Nanobody mutations against an NAD(P)-binding domain

Our starting design is a nanobody modelled against an NAD(P)-binding domain-containing protein from Sphingobacteriaceae.

Target sequence: MRIGIIGLGDMGKLYAKAFSKAGYTVCGCDMPVNRERLEDELNPLGITLMDDGKDVSRVSDLIIYSVEADKLEQVVAQYGPATKYGAIVAGQTSVKHPEIAIFEKYLPADAQIITFHA

Starting nanobody: QVQLVESGGGLAQAGGSLRLSCAASGRIPFLAEMAWFRQPPGKEREFVAAGTVSSGSTYYADSVKGRFTISRDNAKNTVYLQMNSLKPEDTAVYYCAASLLPLGGLPEFYAYWGQGTQVTVSS

In silico complex, binder last:
């Protein structure tokens, strides 16, 4: 099972490291300006940085969007359509309603939407 | 949504055994970890045991290590807690918990919780 993290801020890195430690294959992406720093930090932990979030979407069985709420729609619009057939997609916020509507708008119809918090 | 239901609680004598079961129902596209917590009378909820879904790795609170075994049915959405060599201090409400994140041990990372099952161990 491959885990893709879109957004590698503090929480995205926490998720990536936890899944890698648990034995999952993990990849992620962030803004190009952060690429070198993130590679230096995460590649030694077995986490692969990808250039394009569409590549993360194409290969991942579980995709976690860990981006600011005000940027979620534009990021999902850009990377969501490339989502792998039957992939599971999650956001990190407890405010489910706007997040679910965004995912439903841009993800392929067969994507399975979940949330981290009850 | 995921629902967790514990069973197998009850009364036991010190030195005895019990097996708890936790059945997960509903649509469950992914779980990374399943765990057991307990709440002794008048105390805070505390970690007991956890198992990762991917590798089957397990870990235990020091107070139960060597006495309790967490296991998972490979074909089912069910986790078990085999409790051997029971002590009166094992008396508690036992909770099954599940997480989408393998960040184990801390209750705030578990999104799904059962209602609990009472275990009472008499001396």

Numbering runs sequentially along each chain, without an antibody scheme. In CDR1, P29 and F30 rest on a largely hydrophobic patch that includes target F19, L62 and I88. In CDR2, S54 hydrogen bonds to the backbone of target A22. CDR3 lays L100 against target I114 and F116, and L101, P102 and L103 along the helix bearing target Y15, A18 and A22.

Every structure here is computed, and the effect of each mutation is inferred from those predictions rather than measured. Each candidate is made from the working design, the best so far, and compared with it.

Candidate 1. F30->M replaces the CDR1 ring that sits among target M1, F19, Y24 and L62. The mutation is predicted to be deleterious, and F30 stays. The complex cannot be placed with confidence. Methionine is hydrophobic too, so the patch may need the shape and rigidity of a ring.

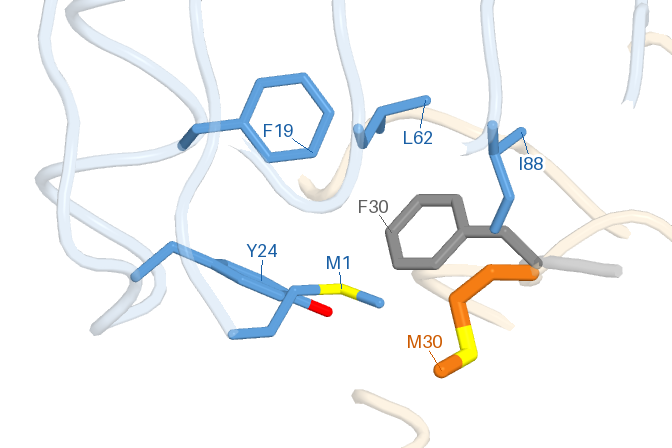
F30->M laid onto the earlier pose near target M1, F19, Y24 and L62, with the old side chain gray, the new one orange and target residues blue. Each close-up shows one of several predicted models, with close polar atoms joined by dashes; some don't hold up in repeat predictions, and the text doesn't count them.

Candidate 2. L100->V shortens the CDR3 side chain lying against target I114 and F116. This is predicted to be beneficial, and V100 enters the working design. Valine keeps both partners, so the contacts alone do not explain the gain. A compact, beta-branched side chain may fit more comfortably here.

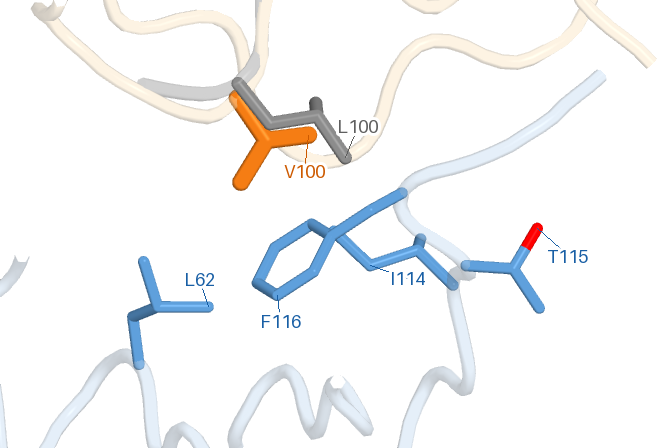
L100->V beside target L62, I114 and F116.

Candidate 3. L31->Q + L103->P changes a CDR1 leucine that grazes target Y24 and a CDR3 leucine resting on target L14, Y15 and A18. The pair is predicted to be severely damaging and is dropped. No reliable pose emerges. Proline could distort CDR3 and glutamine could unsettle CDR1, but we cannot separate their effects.

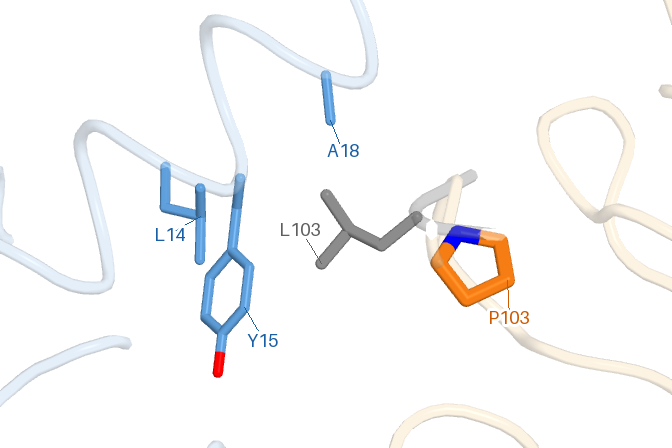
L103->P laid onto the earlier pose, with target L14, Y15 and A18.

Candidate 4. L103->F puts an aromatic ring in place of that same leucine on target L14, Y15 and A18. The substitution is predicted to be deleterious, so we keep leucine. The binding geometry becomes uncertain, which suggests that extra hydrophobic bulk is not enough here.

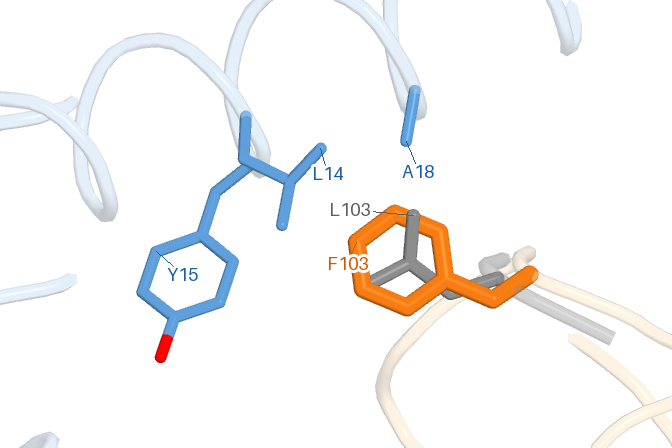
L103->F near target L14, Y15 and A18.

Candidate 5. L103->Y offers a ring with a hydroxyl, again replacing the leucine on target L14, Y15 and A18. It is predicted to be strongly advantageous, and we carry it forward. Y103 lies farther along the helix, against target K21 and A22, while the nanobody's L101 loses target F116. Since phenylalanine did not help, the hydroxyl probably matters. It may suit the more polar surroundings of the lysine, although no hydrogen bond from it appears.

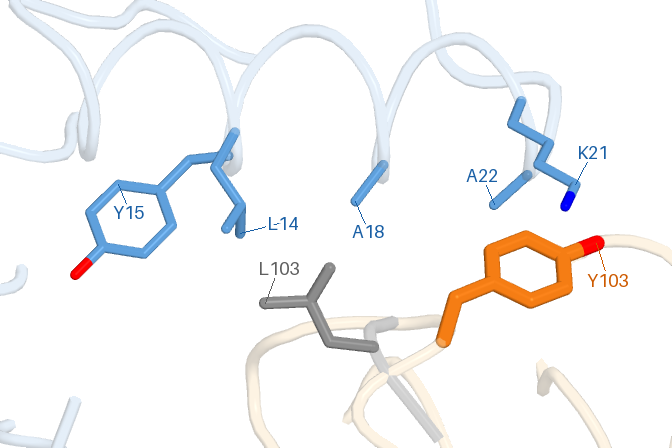
L103->Y with target L14, Y15, A18, K21 and A22.

Candidate 6. R27->E + A32->L alters CDR1, where R27 hydrogen bonds to target Q112 and A32 brushes target F19 and Y24. Together they are predicted to be highly deleterious, and neither is kept. The nanobody has no dependable placement. Charge reversal, crowding by leucine, or both could be responsible.

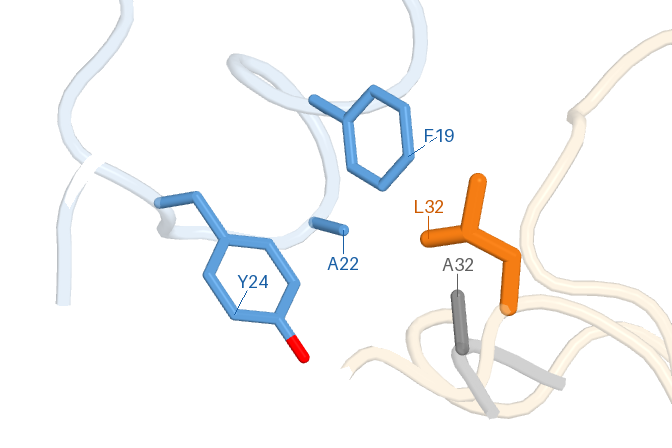
A32->L beside target F19, A22 and Y24.

Candidate 7. P29->V removes the CDR1 proline that leans on the target's strand residues I88 and I114. The change is predicted to be very damaging, and proline stays. Valine keeps those partners and adds target Q112, but the pose shifts. Nanobody residues A32, S55 and L101 gain contacts, while R27 and S54 lose their hydrogen bonds and Y103 leaves target K21. Proline probably holds CDR1 in a shape that positions the rest of the interface.

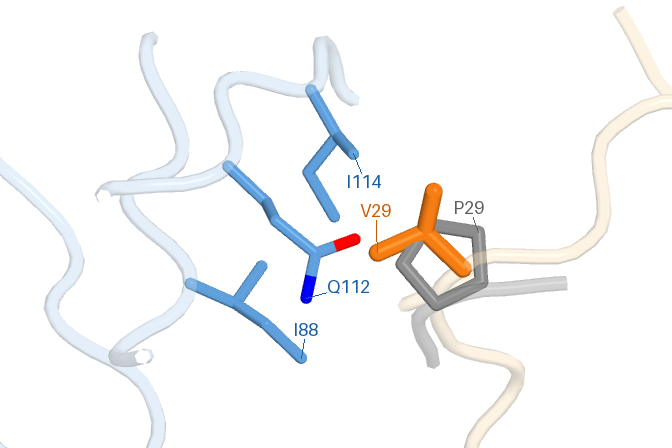
P29->V against target I88, Q112 and I114.

Candidate 8. L101->H swaps the CDR3 leucine touching target Y15 and F19. This is predicted to be strongly deleterious, and we retain L101. No convincing pose is found. A polar imidazole is probably hard to bury against these aromatic side chains.

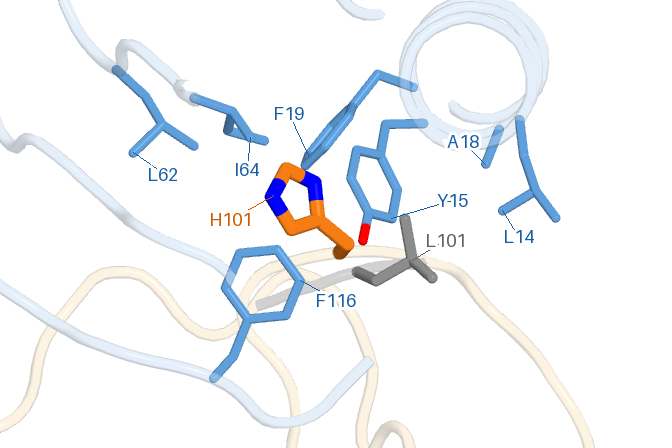
L101->H laid onto the earlier pose, with target Y15, F19, L62 and F116.

Candidate 9. R27->T shortens the CDR1 residue that hydrogen bonds to target Q112. The effect is predicted to be neutral, and the working design keeps arginine. Threonine makes no lasting contact with the target, so that hydrogen bond appears dispensable.

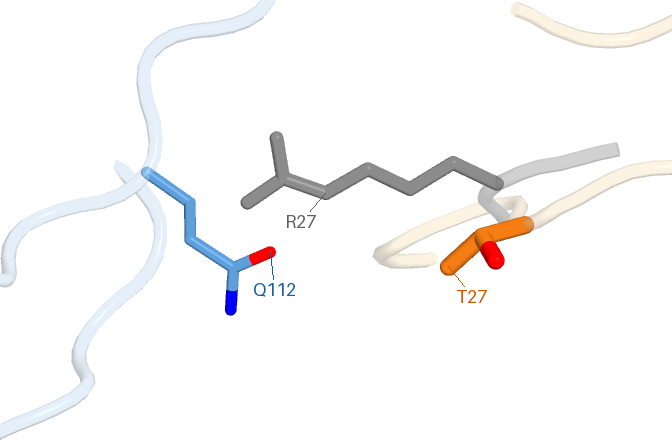
R27->T near target Q112.

Candidate 10. L31->I + S54->N changes two neighbours of target Y24: L31 grazes it, and S54 rests on it while bonding to the backbone of target A22. The combination is predicted to be advantageous, and both mutations join the working design. I31 remains a marginal contact, whereas N54 hydrogen bonds to the backbone of both target A22 and G23. The nanobody's A32 also settles against target Y24, and its S55 against target A22. An amide plausibly suits the exposed backbone where the helix ends, but neither mutation is tested alone.

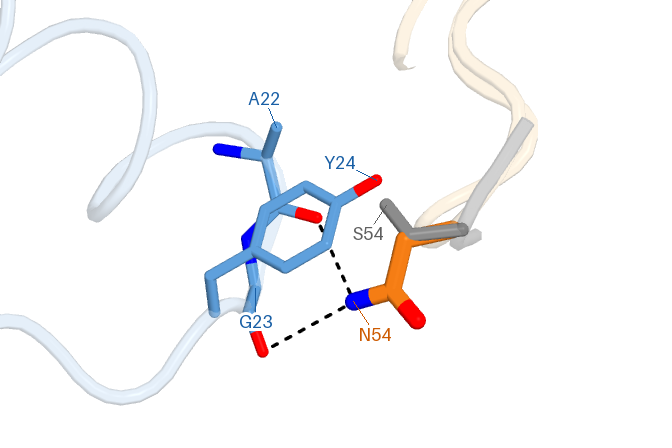
S54->N beside target A22, G23 and Y24.

Candidate 11. A111->V enlarges a CDR3 residue that skims the target's terminal loop, T115 through A118. Valine is predicted to be tolerated, with no clear gain, and is not adopted. It sits against target H117, but packing at this edge seems to add little.

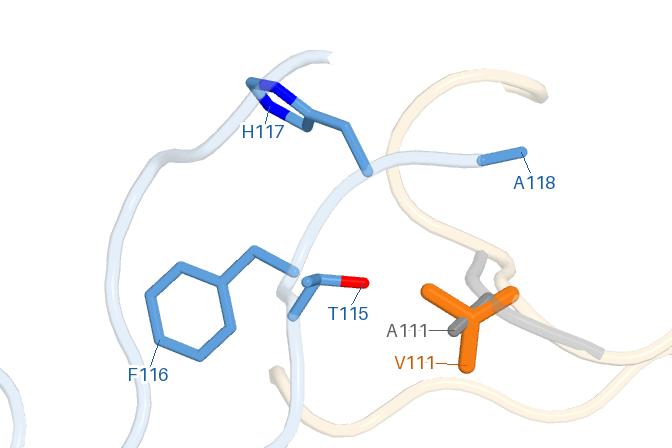
A111->V with target T115, F116, H117 and A118.

Candidate 12. P29->K + F30->Y replaces the proline on target I88 and I114 and the ring among target M1, F19, Y24 and L62. The pair is predicted to be damaging, so both original residues remain. K29 only brushes target M1, and Y30 lies on target M1 and I88, away from the ring's other former partners. A charge and a hydroxyl may both be unwelcome on this hydrophobic patch, though their shares are unknown.

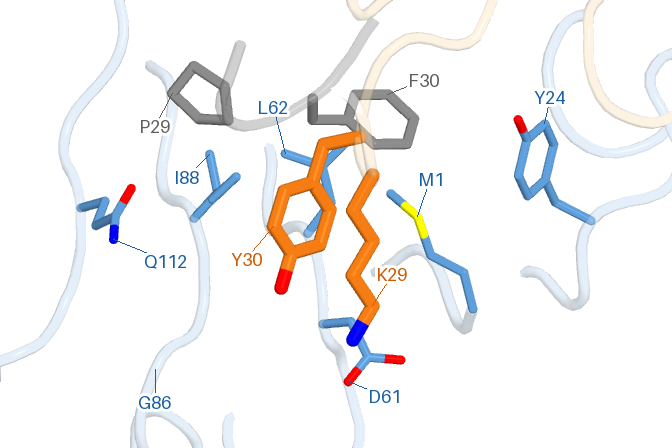
P29->K + F30->Y near target M1, Y24, L62 and I88.

Candidate 13. P102->T changes the CDR3 proline nestled against target A18, F19 and A22. This is predicted to be severely deleterious, and we keep proline. Threonine bonds to the backbone of target A18 and still touches target A22, but loses target F19. Elsewhere, the nanobody's Y103 leaves target K21 and A22, and its A32 leaves target Y24. The new hydrogen bond apparently cannot replace proline's fit and its restraint on the loop.

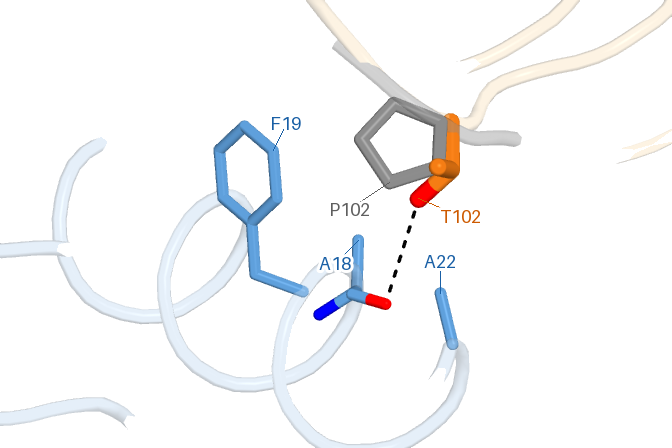
P102->T against target A18, F19 and A22.

Candidate 14. Y110->R changes a CDR3 residue with no persistent target contact. The mutation is predicted to be highly damaging and is set aside. Arginine makes no stable contact either, yet the nanobody's Y103 loses target K21 and A22, and its A32 loses target Y24. The effect looks indirect, perhaps because Y110 supports the fold of CDR3.

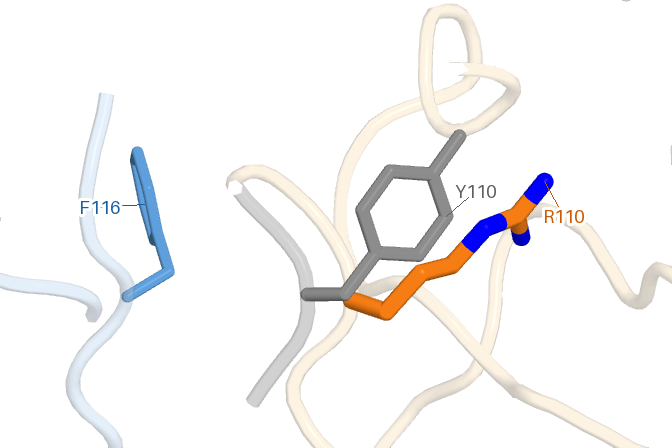
Y110->R with target F116.

Candidate 15. S55->A removes a hydroxyl from a CDR2 residue that touches target A22 and shares a backbone-to-backbone hydrogen bond with it. Alanine is predicted to be neutral, and serine stays. The packing persists without the hydrogen bond, suggesting that neither that bond nor the hydroxyl is essential.

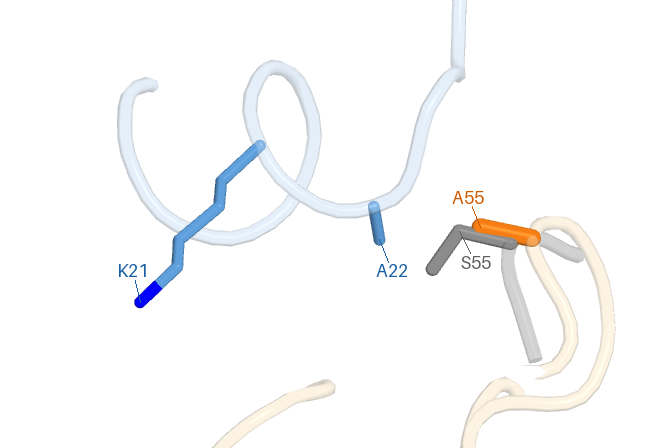
S55->A beside target K21 and A22.

Candidate 16. F109->L replaces a CDR3 ring in glancing contact with target M11 and F116. It is predicted to be tolerated, leaving the working design unchanged. Leucine just reaches target F116 and H117, so this peripheral position does not seem to need a ring.

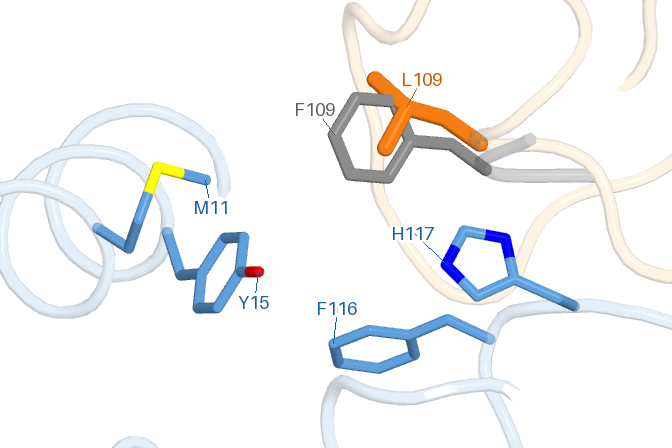
F109->L near target M11, Y15, F116 and H117.

Candidate 17. F30->N + P102->N puts amides in place of the ring among target M1, F19, Y24 and L62 and the proline on target A18, F19 and A22. The pair is predicted to be strongly deleterious and is discarded. The pose becomes unreliable. Both mutations bring polar groups to hydrophobic contacts, and either could account for the loss.

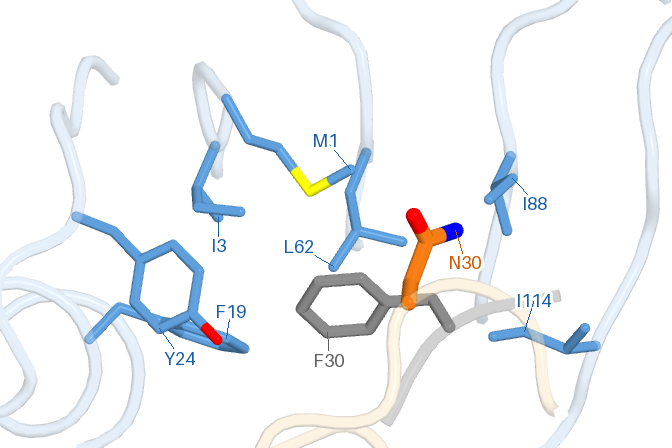
F30->N laid onto the earlier pose, with target M1, F19, Y24 and L62.

Candidate 18. P102->G strips away the proline ring that meets target A18, F19 and A22. Glycine is predicted to be very damaging, and P102 remains. The complex has no well-defined arrangement. As with threonine, the likely cost is lost packing together with a looser backbone.

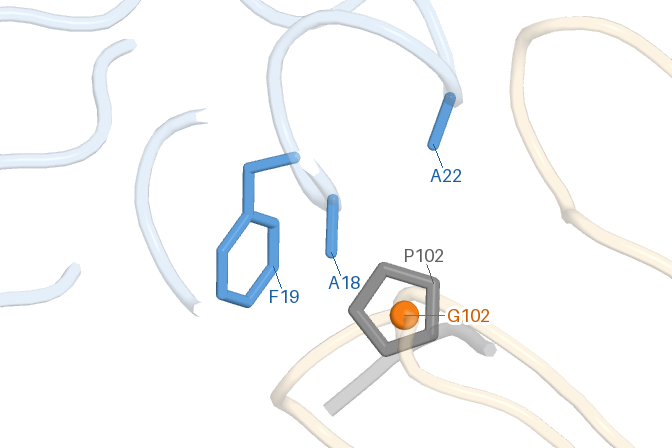
P102->G near target A18, F19 and A22.

The best design overall is candidate 10, carrying L31->I + S54->N + L100->V + L103->Y. Its interface is modelled with confidence, and it is predicted to be far better than the start.

Final nanobody: QVQLVESGGGLAQAGGSLRLSCAASGRIPFIAEMAWFRQPPGKEREFVAAGTVNSGSTYYADSVKGRFTISRDNAKNTVYLQMNSLKPEDTAVYYCAASVLPYGGLPEFYAYWGQGTQVTVSS

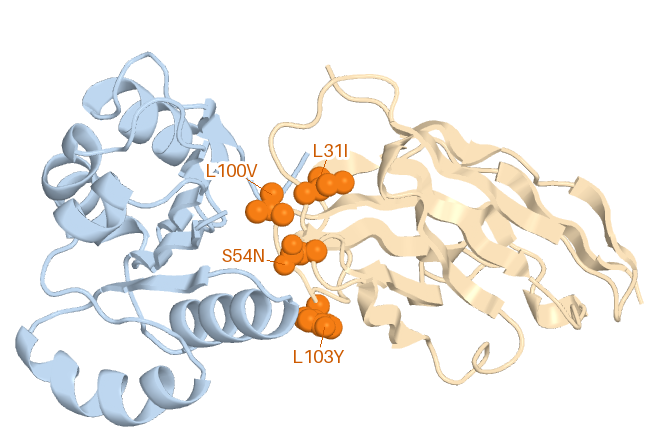
The final complex, with the target pale blue, the nanobody pale orange and side chains that differ from the start as orange spheres.

So what does this target want? The predictions favor a hydrophobic centre held by well-shaped loops. In CDR1, that means proline at 29 on target I88 and I114, and phenylalanine at 30 among target M1, F19, Y24 and L62. In CDR3, it means compact valine at 100 on target I114 and F116, leucine at 101 on target Y15, and proline at 102 against the helix. Toward the helix end they favor side chains with polar tips: tyrosine at 103 beside target K21 and A22, and asparagine at 54 reaching the target backbone, the latter supported only in company with isoleucine at 31.

Nanobody positions 27, 55, 109 and 111 accept the single substitutions tried without clear gain. The predictions argue against replacing either proline, bringing polar side chains into the hydrophobic centre, or exchanging the nanobody's Y110 for arginine, even though that tyrosine has no lasting hold on the target.